# Fitting a nanobody to a bacterial ABC transporter

A tryptophan sits beside a glutamate in a loop of the target, an ABC transporter from Bacillales, within a site that is otherwise helical and rich in acidic residues.

The target sequence, possibly a single domain: MIITDKKLIEIYDNWQEKLDADEWYFSNAFESISKDMSSESAFNYIPEVIYILLNLYEDYLIWETLYFLIDLYRIAETTEIHPTLDKNWSALREHIQKYEDSYSTPYQELKRFLRIKK

The starting binder, a nanobody: QLQLVESGGGLVQPGGSLRLSCEASGFVSMITSTGWYRQAPGKQRELVAFIKRSGSTDYADSVKGRFTISRDNAKNTVYLQMNSLRPEDTAIYYCAALIYHRGIKYEYWGKGTPVTVSS

A model of the two together, with the target as the first chain:
């Protein structure tokens, strides 16, 4: 099972047209997913975001989605590395490092927050 | 950081042509739109043309049919082809990149390249 929340998947459908029509599209779309989450729900949602990240091939999308992951951790109020993130860390790093802006900014912020050295 | 460097300005006769270049470096993948603006002495800076991530373009009425904005993603460069230049096109031309993210609008500006249209 990779990604099960259709609301998350649909965010990325025709995203350039959606962004053309509304420069705040991603802000509103991610907020609509997270706005009513408890800290437990935010932490349990992390696997959906990890699996999406591994299937994104645009630096802009990876950048936006990494910040959404950071937002989920803020809602979860924890620095615990989710088991799914831990398991997929090497694959995620290798995937993201192809994308300079995402690798150099939100990725490094995530590493600092979670105290990841590798 | 995102940096923008304009080039291609100069002195040209009415009816002439110039091609301005705006090369972006740094966090270029985050740019939502890129545009050319101009400011004549004593006037407010005004939009000339812009191009969105999709490639969709728009132009000020005063330049439609004469100016063309385009983008080369491999070079991170946005161009403004200026044809049929008029004395009223004389201005400093600035490149600007806009990023809209998490409720905040970020604006990044180049230092400008002067264009003088004079006989």
């Amino acid at each position: 099972m990779i990604i099960t929340d259709k609301k998350l998947i649909e965010i990325y459908d025709n995203w350039q047209e959606k962004l053309d029509a509304d420069e705040w599209y991603f802000s509103n779309a991610f907020e609509s997913i997270s706005k009513d989450m408890s800290s437990e729900s935010a932490f349990n949602y992390i696997p959906e975001v990890i699996y999406i990240l591994l299937n994104l091939y645009e630096d802009y999308l990876i950048w936006e989605t990494l910040y959404f992951l950071i937002d989920l951790y803020r809602i979860a109020e924890t620095t615990e590395i989710h088991p799914t993130l831990d398991k997929n860390w090497s694959a995620l790093r290798e995937h993201i490092q192809k994308y300079e802006d995402s690798y150099s900014t939100p990725y490094q912020e995530l590493k600092r927050f979670l105290r990841i050295k590798k | 950081q995102l940096q923008l460097v304009e080039s291609g300005g100069g002195l040209v006769q009415p009816g002439g042509s110039l091609r301005l270049s705006c090369e972006a470096s740094g966090f270029v993948s985050m740019i939502t739109s890129t545009g050319w603006y101009r400011q004549a002495p004593g006037k407010q800076r005004e939009l000339v043309a812009f191009i969105k991530r999709s490639g969709s373009t728009d132009y000020a009425d005063s330049v439609k049919g004469r100016f063309t904005i385009s983008r080369d993603n491999a070079k991170n460069t946005v161009y403004l082809q200026m044809n049929s230049l008029r004395p009223e096109d004389t201005a400093i031309y600035y490149c600007a990149a806009l990023i809209y993210h998490r409720g905040i609008k970020y604006e990044y500006w180049g230092k400008g390249t002067p264009v003088t249209v004079s006989s």

All structures and binding effects here are model predictions, so experiments might show something different. Numbering is sequential along each chain and follows no antibody scheme. Each candidate carries a mutation of the parent, the best design so far.

## 1. K105W

Q: Relative to the parent, would K105W be expected to raise or lower binding?

A: Lower it, most likely, and by a lot. Lys105, in the binder's CDR3 loop, only grazes target Trp24. With tryptophan there, the binder cannot be placed reliably, so contacts do not explain the loss. The starting design remains the parent.

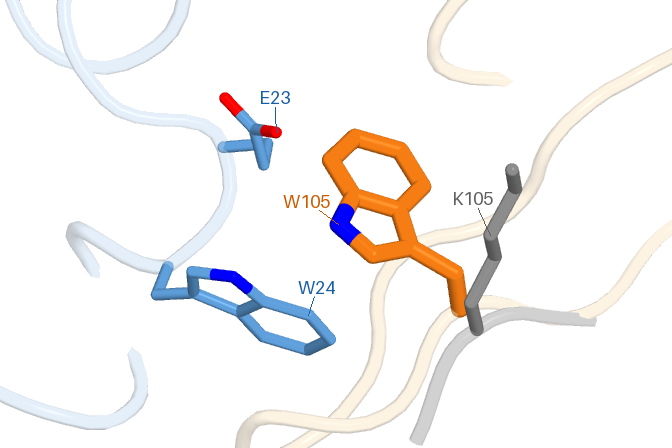
K105W laid onto the parent's pose near target Glu23 and Trp24, with the old side chain gray, the new one orange and target residues blue. Each close-up shows one of several predicted models, with close polar atoms joined by dashes; only those that persist from model to model count as bonds in the text.

## 2. Y100L

Q: Would you expect Y100L to help this binder engage the target?

A: No, it is predicted to hinder engagement severely. Tyr100 of CDR3 rests against target Glu23 and Trp24, whereas the leucine candidate finds no dependable pose. Leucine is hydrophobic but may be a poor substitute for a flat ring. Tyr100 stays.

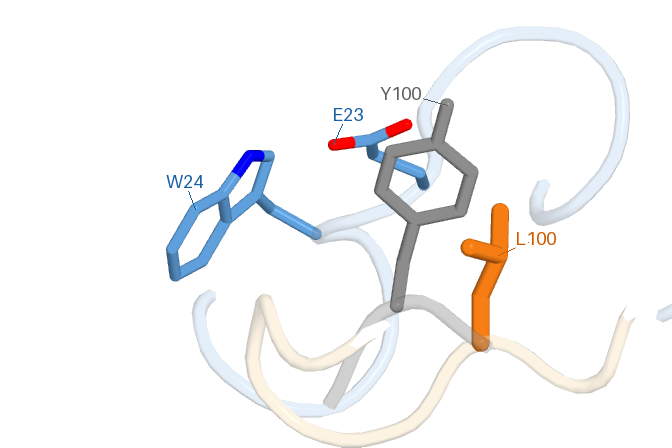
Y100L beside target Glu23 and Trp24.

## 3. K52N

Q: True or false: relative to the parent, K52N would favor binding.

A: False; it is predicted to disfavor binding strongly. Lys52 of CDR2 lies against target Asp20 and hydrogen-bonds to its backbone. Asparagine leaves the binder's placement uncertain, perhaps because it lacks the reach and positive charge that suit this acidic spot. The mutation is dropped.

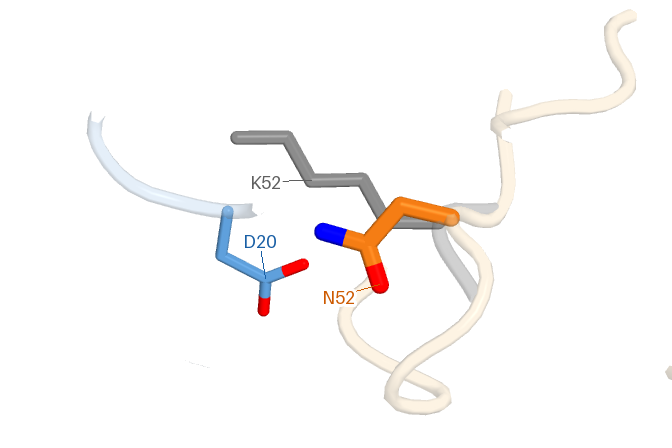
K52N laid onto the parent's pose near target Asp20.

## 4. G103Y

Q: What is the effect of G103Y on affinity for the target?

A: Predicted affinity increases. Gly103 of CDR3 scarcely reaches target Trp24 and Ser27. Tyrosine settles against target Ser27 and Asn28, hydrogen-bonding to their backbones and to the asparagine side chain, while its own backbone bonds to Ser27. A large side chain with a polar tip plausibly fills room that glycine leaves empty. This candidate becomes the parent.

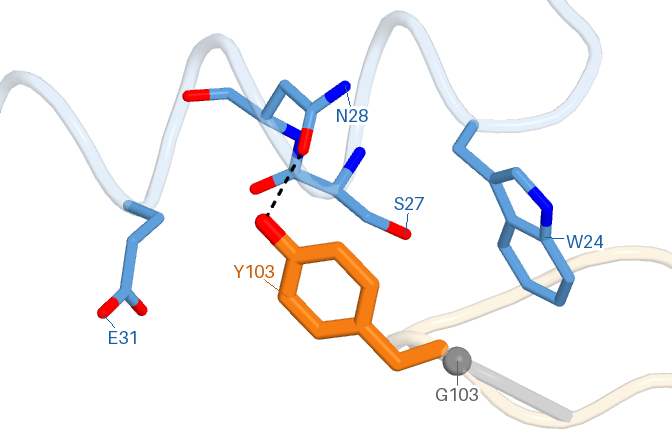
G103Y with target Trp24, Ser27, Asn28 and Glu31.

## 5. Y100E

Q: Is binding diminished in the Y100E candidate?

A: Yes, predicted binding is greatly diminished. The binder gives up the ring that meets target Glu23 and Trp24, and no trustworthy pose emerges. Placing a negative charge beside Glu23 may compound the loss. The parent is kept.

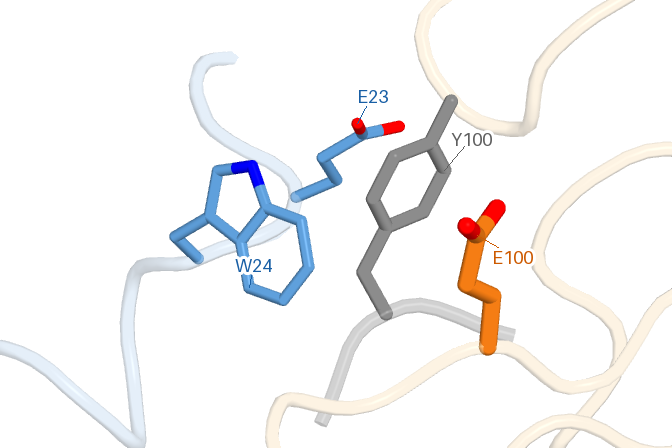
Y100E beside target Glu23 and Trp24.

## 6. Y100V

Q: Would Y100V be expected to raise or lower binding?

A: Lower it sharply, by prediction. Valine still touches target Glu23 and Trp24, but probably covers them less well than a ring. Binder Arg102 loses contact with target Tyr67. Binder Lys105 gains a salt bridge to Glu23 and packing against Trp24, which evidently do not compensate. Tyr100 is retained.

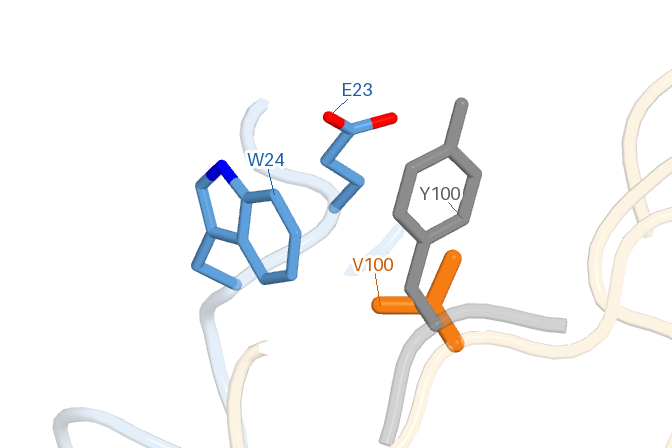
Y100V beside target Glu23 and Trp24.

## 7. K105E

Q: Would you expect K105E to help the binder engage?

A: No, modelled engagement suffers badly, and the parent stands. Like lysine, glutamate only brushes target Trp24. Farther away, CDR1 contacts shift and binder Lys52 lets go of target Asp20. Reversing the charge near an acidic surface may unsettle the wider interface.

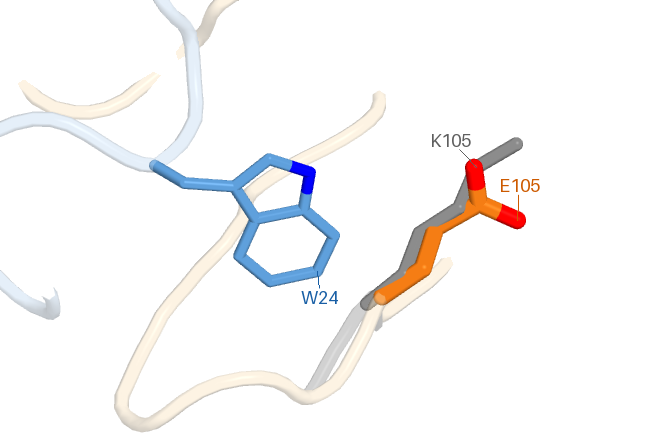
K105E near target Trp24.

## 8. S29R

Q: True or false: S29R would favor binding.

A: False; it is expected to disfavor binding. Ser29 of CDR1 hydrogen-bonds to target Asp59 and Asp101, also reaching the latter through its backbone. Arginine trades those bonds for a salt bridge with Asp101 and a hydrogen bond to the backbone of target Tyr99. A small hydroxyl seems to fit these aspartates better than a long, charged side chain. Ser29 stays.

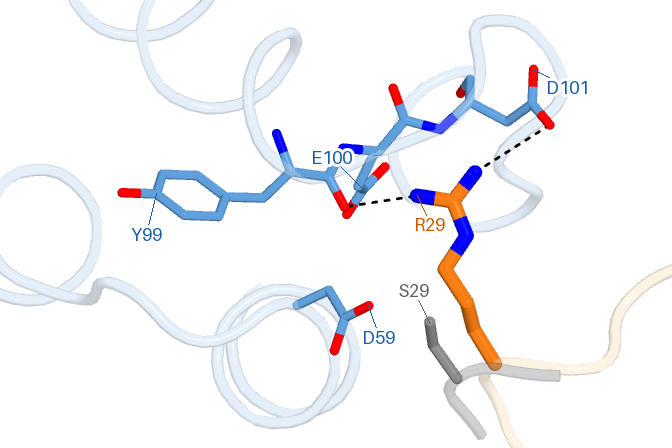
S29R with target Asp59, Tyr99, Glu100 and Asp101.

## 9. H101Y

Q: How does H101Y affect affinity?

A: Computed affinity falls steeply. His101 of CDR3 nestles against target Trp63, Glu64 and Tyr67, hydrogen-bonding to Glu64. Tyrosine keeps the aromatic neighbors but loses Glu64, perhaps because it is too long for the space. New salt bridges form elsewhere, while binder Ser29 loses its bond to target Asp59 and binder Arg102 leaves Tyr67. The parent is unchanged.

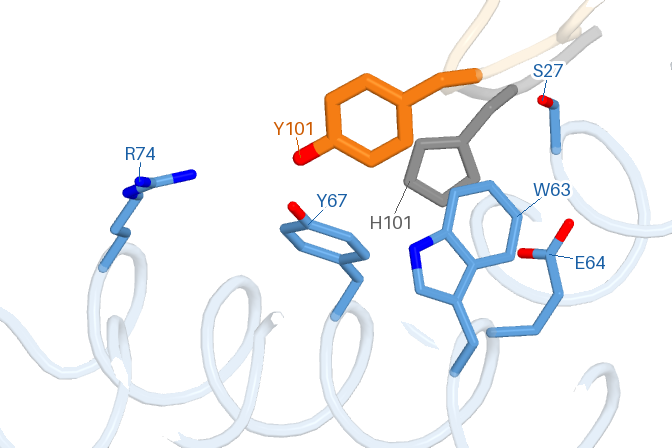
H101Y with target Trp63, Glu64 and Tyr67.

## 10. Y103K

Q: Is binding diminished in the Y103K candidate?

A: Yes, diminished in the prediction. Lysine forms a salt bridge with target Glu31 but gives up tyrosine's packing and hydrogen bonds at target Ser27 and Asn28. The backbone of binder Arg102 also loses Ser27. The charge pair appears to be worth less than that network, so Tyr103 stays.

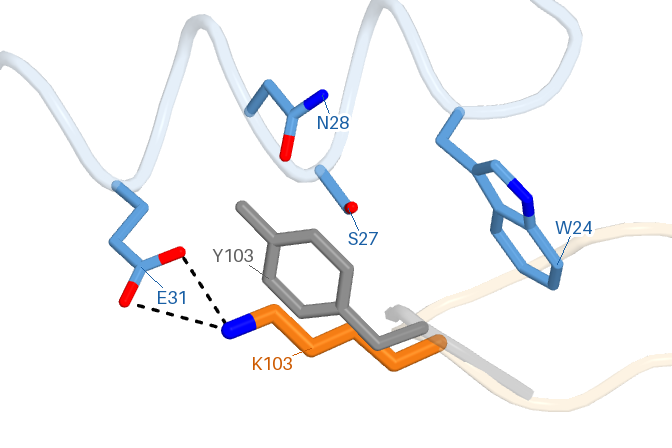
Y103K with target Trp24, Ser27, Asn28 and Glu31.

## 11. S56F

Q: Would S56F be expected to raise or lower binding?

A: Lower it substantially, according to the model. Ser56 of CDR2 makes only glancing contact with target Asp20, and the phenylalanine candidate has no convincing pose. A bulky, nonpolar ring may be unsuited to this charged edge. The mutation is discarded.

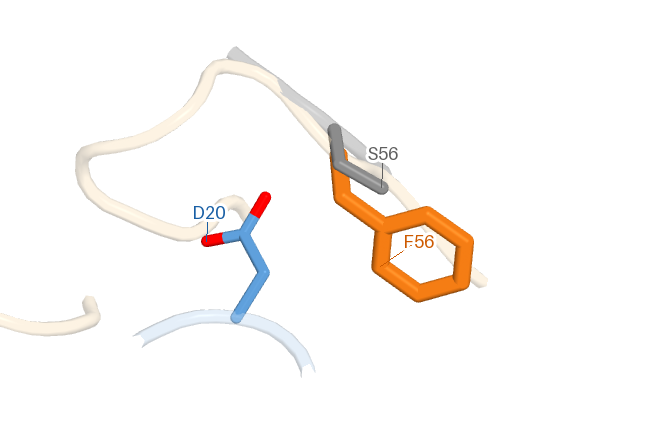
S56F laid onto the parent's pose near target Asp20.

## 12. Y100R

Q: Would you expect Y100R to help engagement?

A: No, it is predicted to hinder it greatly. Arginine still lies against target Glu23 and Trp24 and adds a salt bridge to Glu23. However, binder Arg102 loses target Tyr67, and the backbone of binder Tyr103 loses its bond to target Ser27. Complementary charge apparently cannot replace the ring. The parent stands.

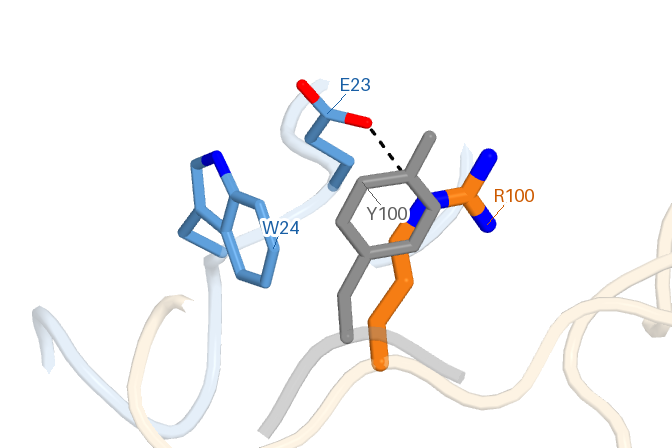
Y100R beside target Glu23 and Trp24.

## 13. R102F

Q: True or false: R102F would favor binding.

A: False; predicted binding is much weaker. Arg102 of CDR3 leans on target Tyr67, bonds through its backbone to target Ser27 and forms a salt bridge with target Asp71. Phenylalanine keeps these neighbors but cannot pair with Asp71's charge, which is the likely cost. Binder Arg53 gains a salt bridge to target Asp59 without rescuing the candidate. Arg102 stays.

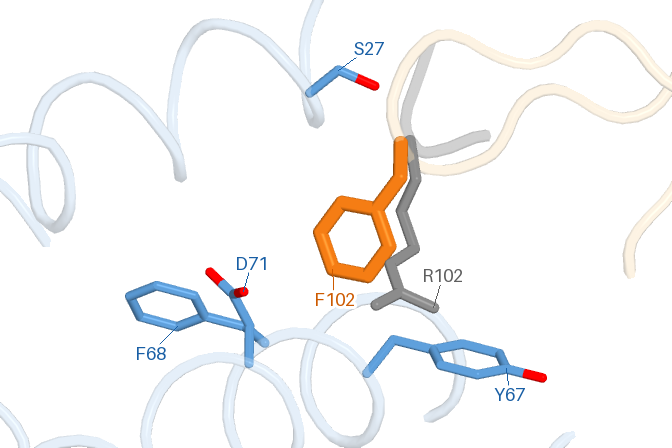
R102F with target Ser27, Tyr67, Phe68 and Asp71.

## 14. Y100I

Q: What does Y100I do to affinity?

A: Modelled affinity decreases sharply, and the parent is kept. Isoleucine preserves contact with target Glu23 and Trp24, and binder Lys105 engages both, but binder His101 loses its hydrogen bond to target Glu64. Taken with the earlier replacements, this suggests that tyrosine's aromatic shape matters more than contact alone.

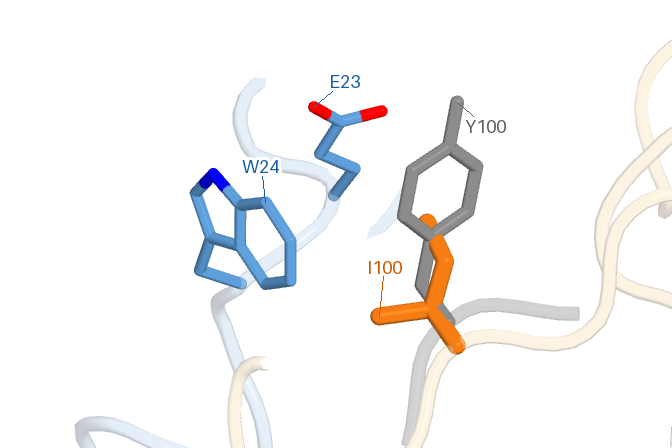
Y100I beside target Glu23 and Trp24.

## 15. K52R

Q: Is binding diminished in the K52R candidate?

A: No, predicted binding is about the same. Arginine stays against target Asp20 without lysine's hydrogen bond to the backbone. Given asparagine's result, length and positive charge seem more important than that bond. With no clear gain, Lys52 stays.

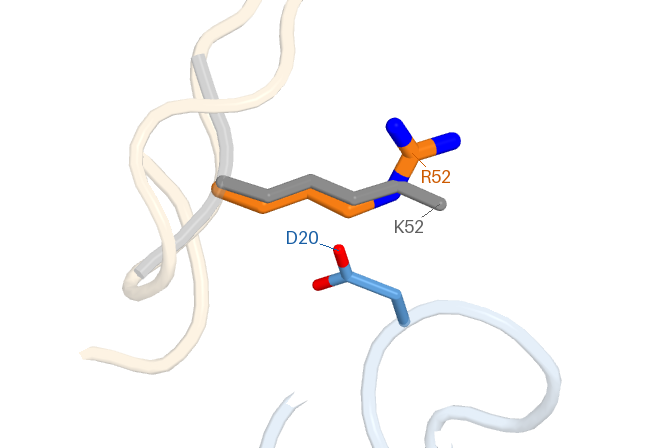
K52R near target Asp20.

## 16. H101F

Q: Would H101F be expected to raise or lower binding?

A: Neither; computed binding hardly changes. Phenylalanine fits against target Trp63, Glu64 and Tyr67 without histidine's hydrogen bond, so that bond looks dispensable. Tyrosine's trouble may therefore lie in its extra hydroxyl. The parent keeps His101.

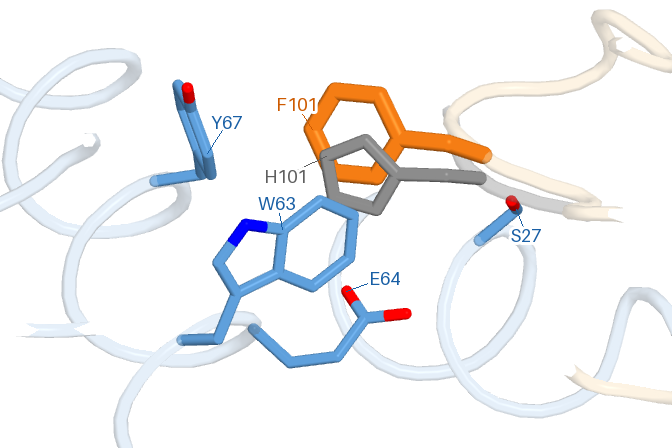
H101F with target Ser27, Trp63, Glu64 and Tyr67.

## 17. K105H

Q: Would you expect K105H to help the binder engage?

A: No, predicted engagement is far poorer, although histidine makes fuller contact with target Trp24 than lysine does. Tryptophan, glutamate and histidine all lack lysine's dependable positive charge, which may matter near target Glu23. Lys105 is retained.

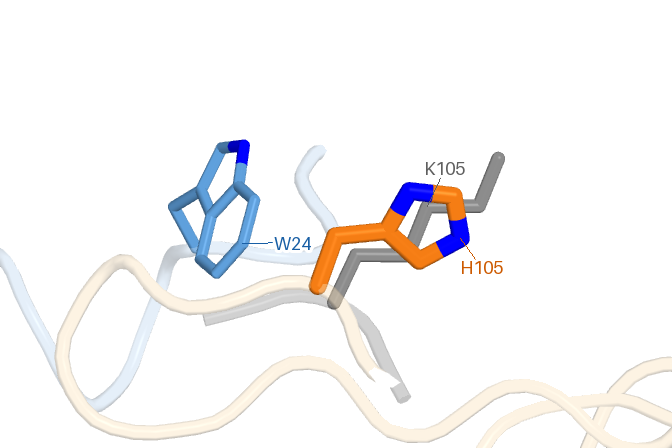
K105H near target Trp24.

## 18. R102I

Q: True or false: R102I would favor binding.

A: False; it is expected to disfavor binding heavily. No reliable pose is found, but short, uncharged isoleucine could not reproduce arginine's salt bridge with target Asp71. This agrees with the inference from phenylalanine. The parent is unchanged.

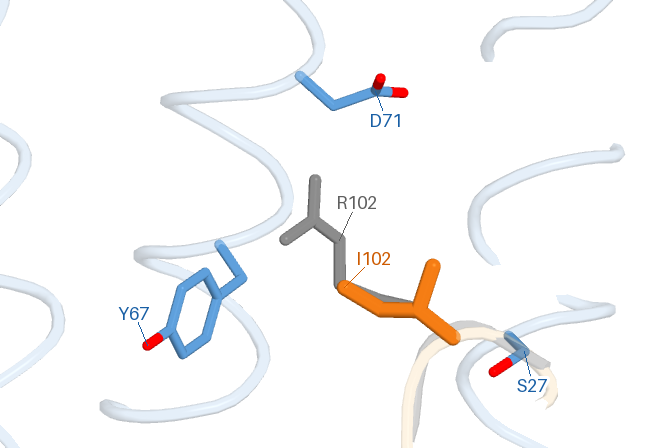
R102I with target Ser27, Tyr67 and Asp71.

## 19. S56K

Q: How does S56K affect affinity?

A: Predicted affinity increases. Lysine, like serine, only skims target Asp20, although binder Lys105 now rests against target Trp24. Local contacts do not explain the gain; longer-range attraction to the acidic surface is one possibility. This candidate becomes the parent.

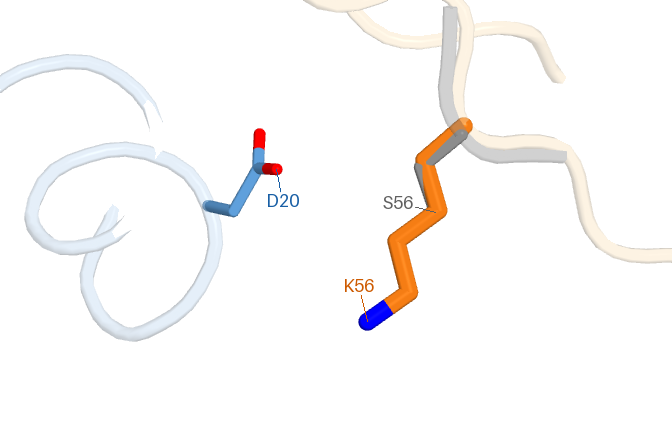
S56K near target Asp20.

## What this target wants

The best design carries S56K/G103Y. It is predicted to bind far better than the starting nanobody, with moderate confidence in the modelled interface.

Its sequence: QLQLVESGGGLVQPGGSLRLSCEASGFVSMITSTGWYRQAPGKQRELVAFIKRSGKTDYADSVKGRFTISRDNAKNTVYLQMNSLRPEDTAIYYCAALIYHRYIKYEYWGKGTPVTVSS

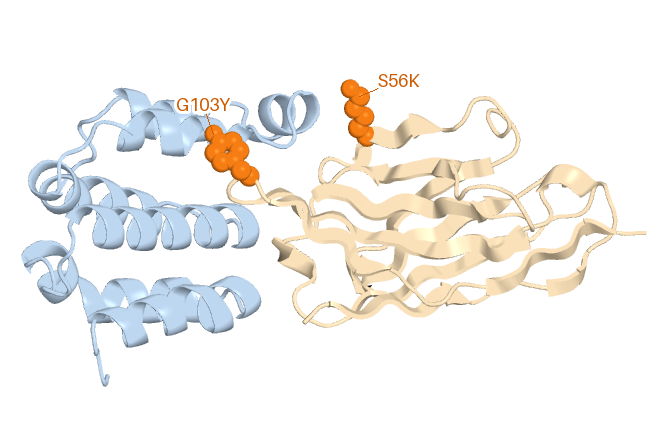
The final complex, with the target pale blue, the binder pale orange and the S56K/G103Y side chains as orange spheres.

In CDR3, the predictions favor rings supported by positive charges. Binder Tyr100 covers target Glu23 and Trp24, while binder Tyr103 hydrogen-bonds to target Ser27, Asn28 and, in the final design, Glu31. Binder position 101 accepts histidine or phenylalanine against target Trp63 and Tyr67. Binder Arg102 pairs with target Asp71, and lysine is preferred at binder position 105, beside target Trp24.

Around target Asp20, the predictions favor long, positive side chains in CDR2: lysine or arginine at 52 and lysine at 56. In CDR1, they prefer small, polar Ser29 beside target Asp59 and Asp101.

The same predictions argue against nonaromatic residues at binder position 100, tyrosine at 101, phenylalanine at 56, and removing the positive charge at 52, 102 or 105. Acidic as the site is, they also disfavor trading a well-fitted ring or hydrogen-bond network for a new salt bridge.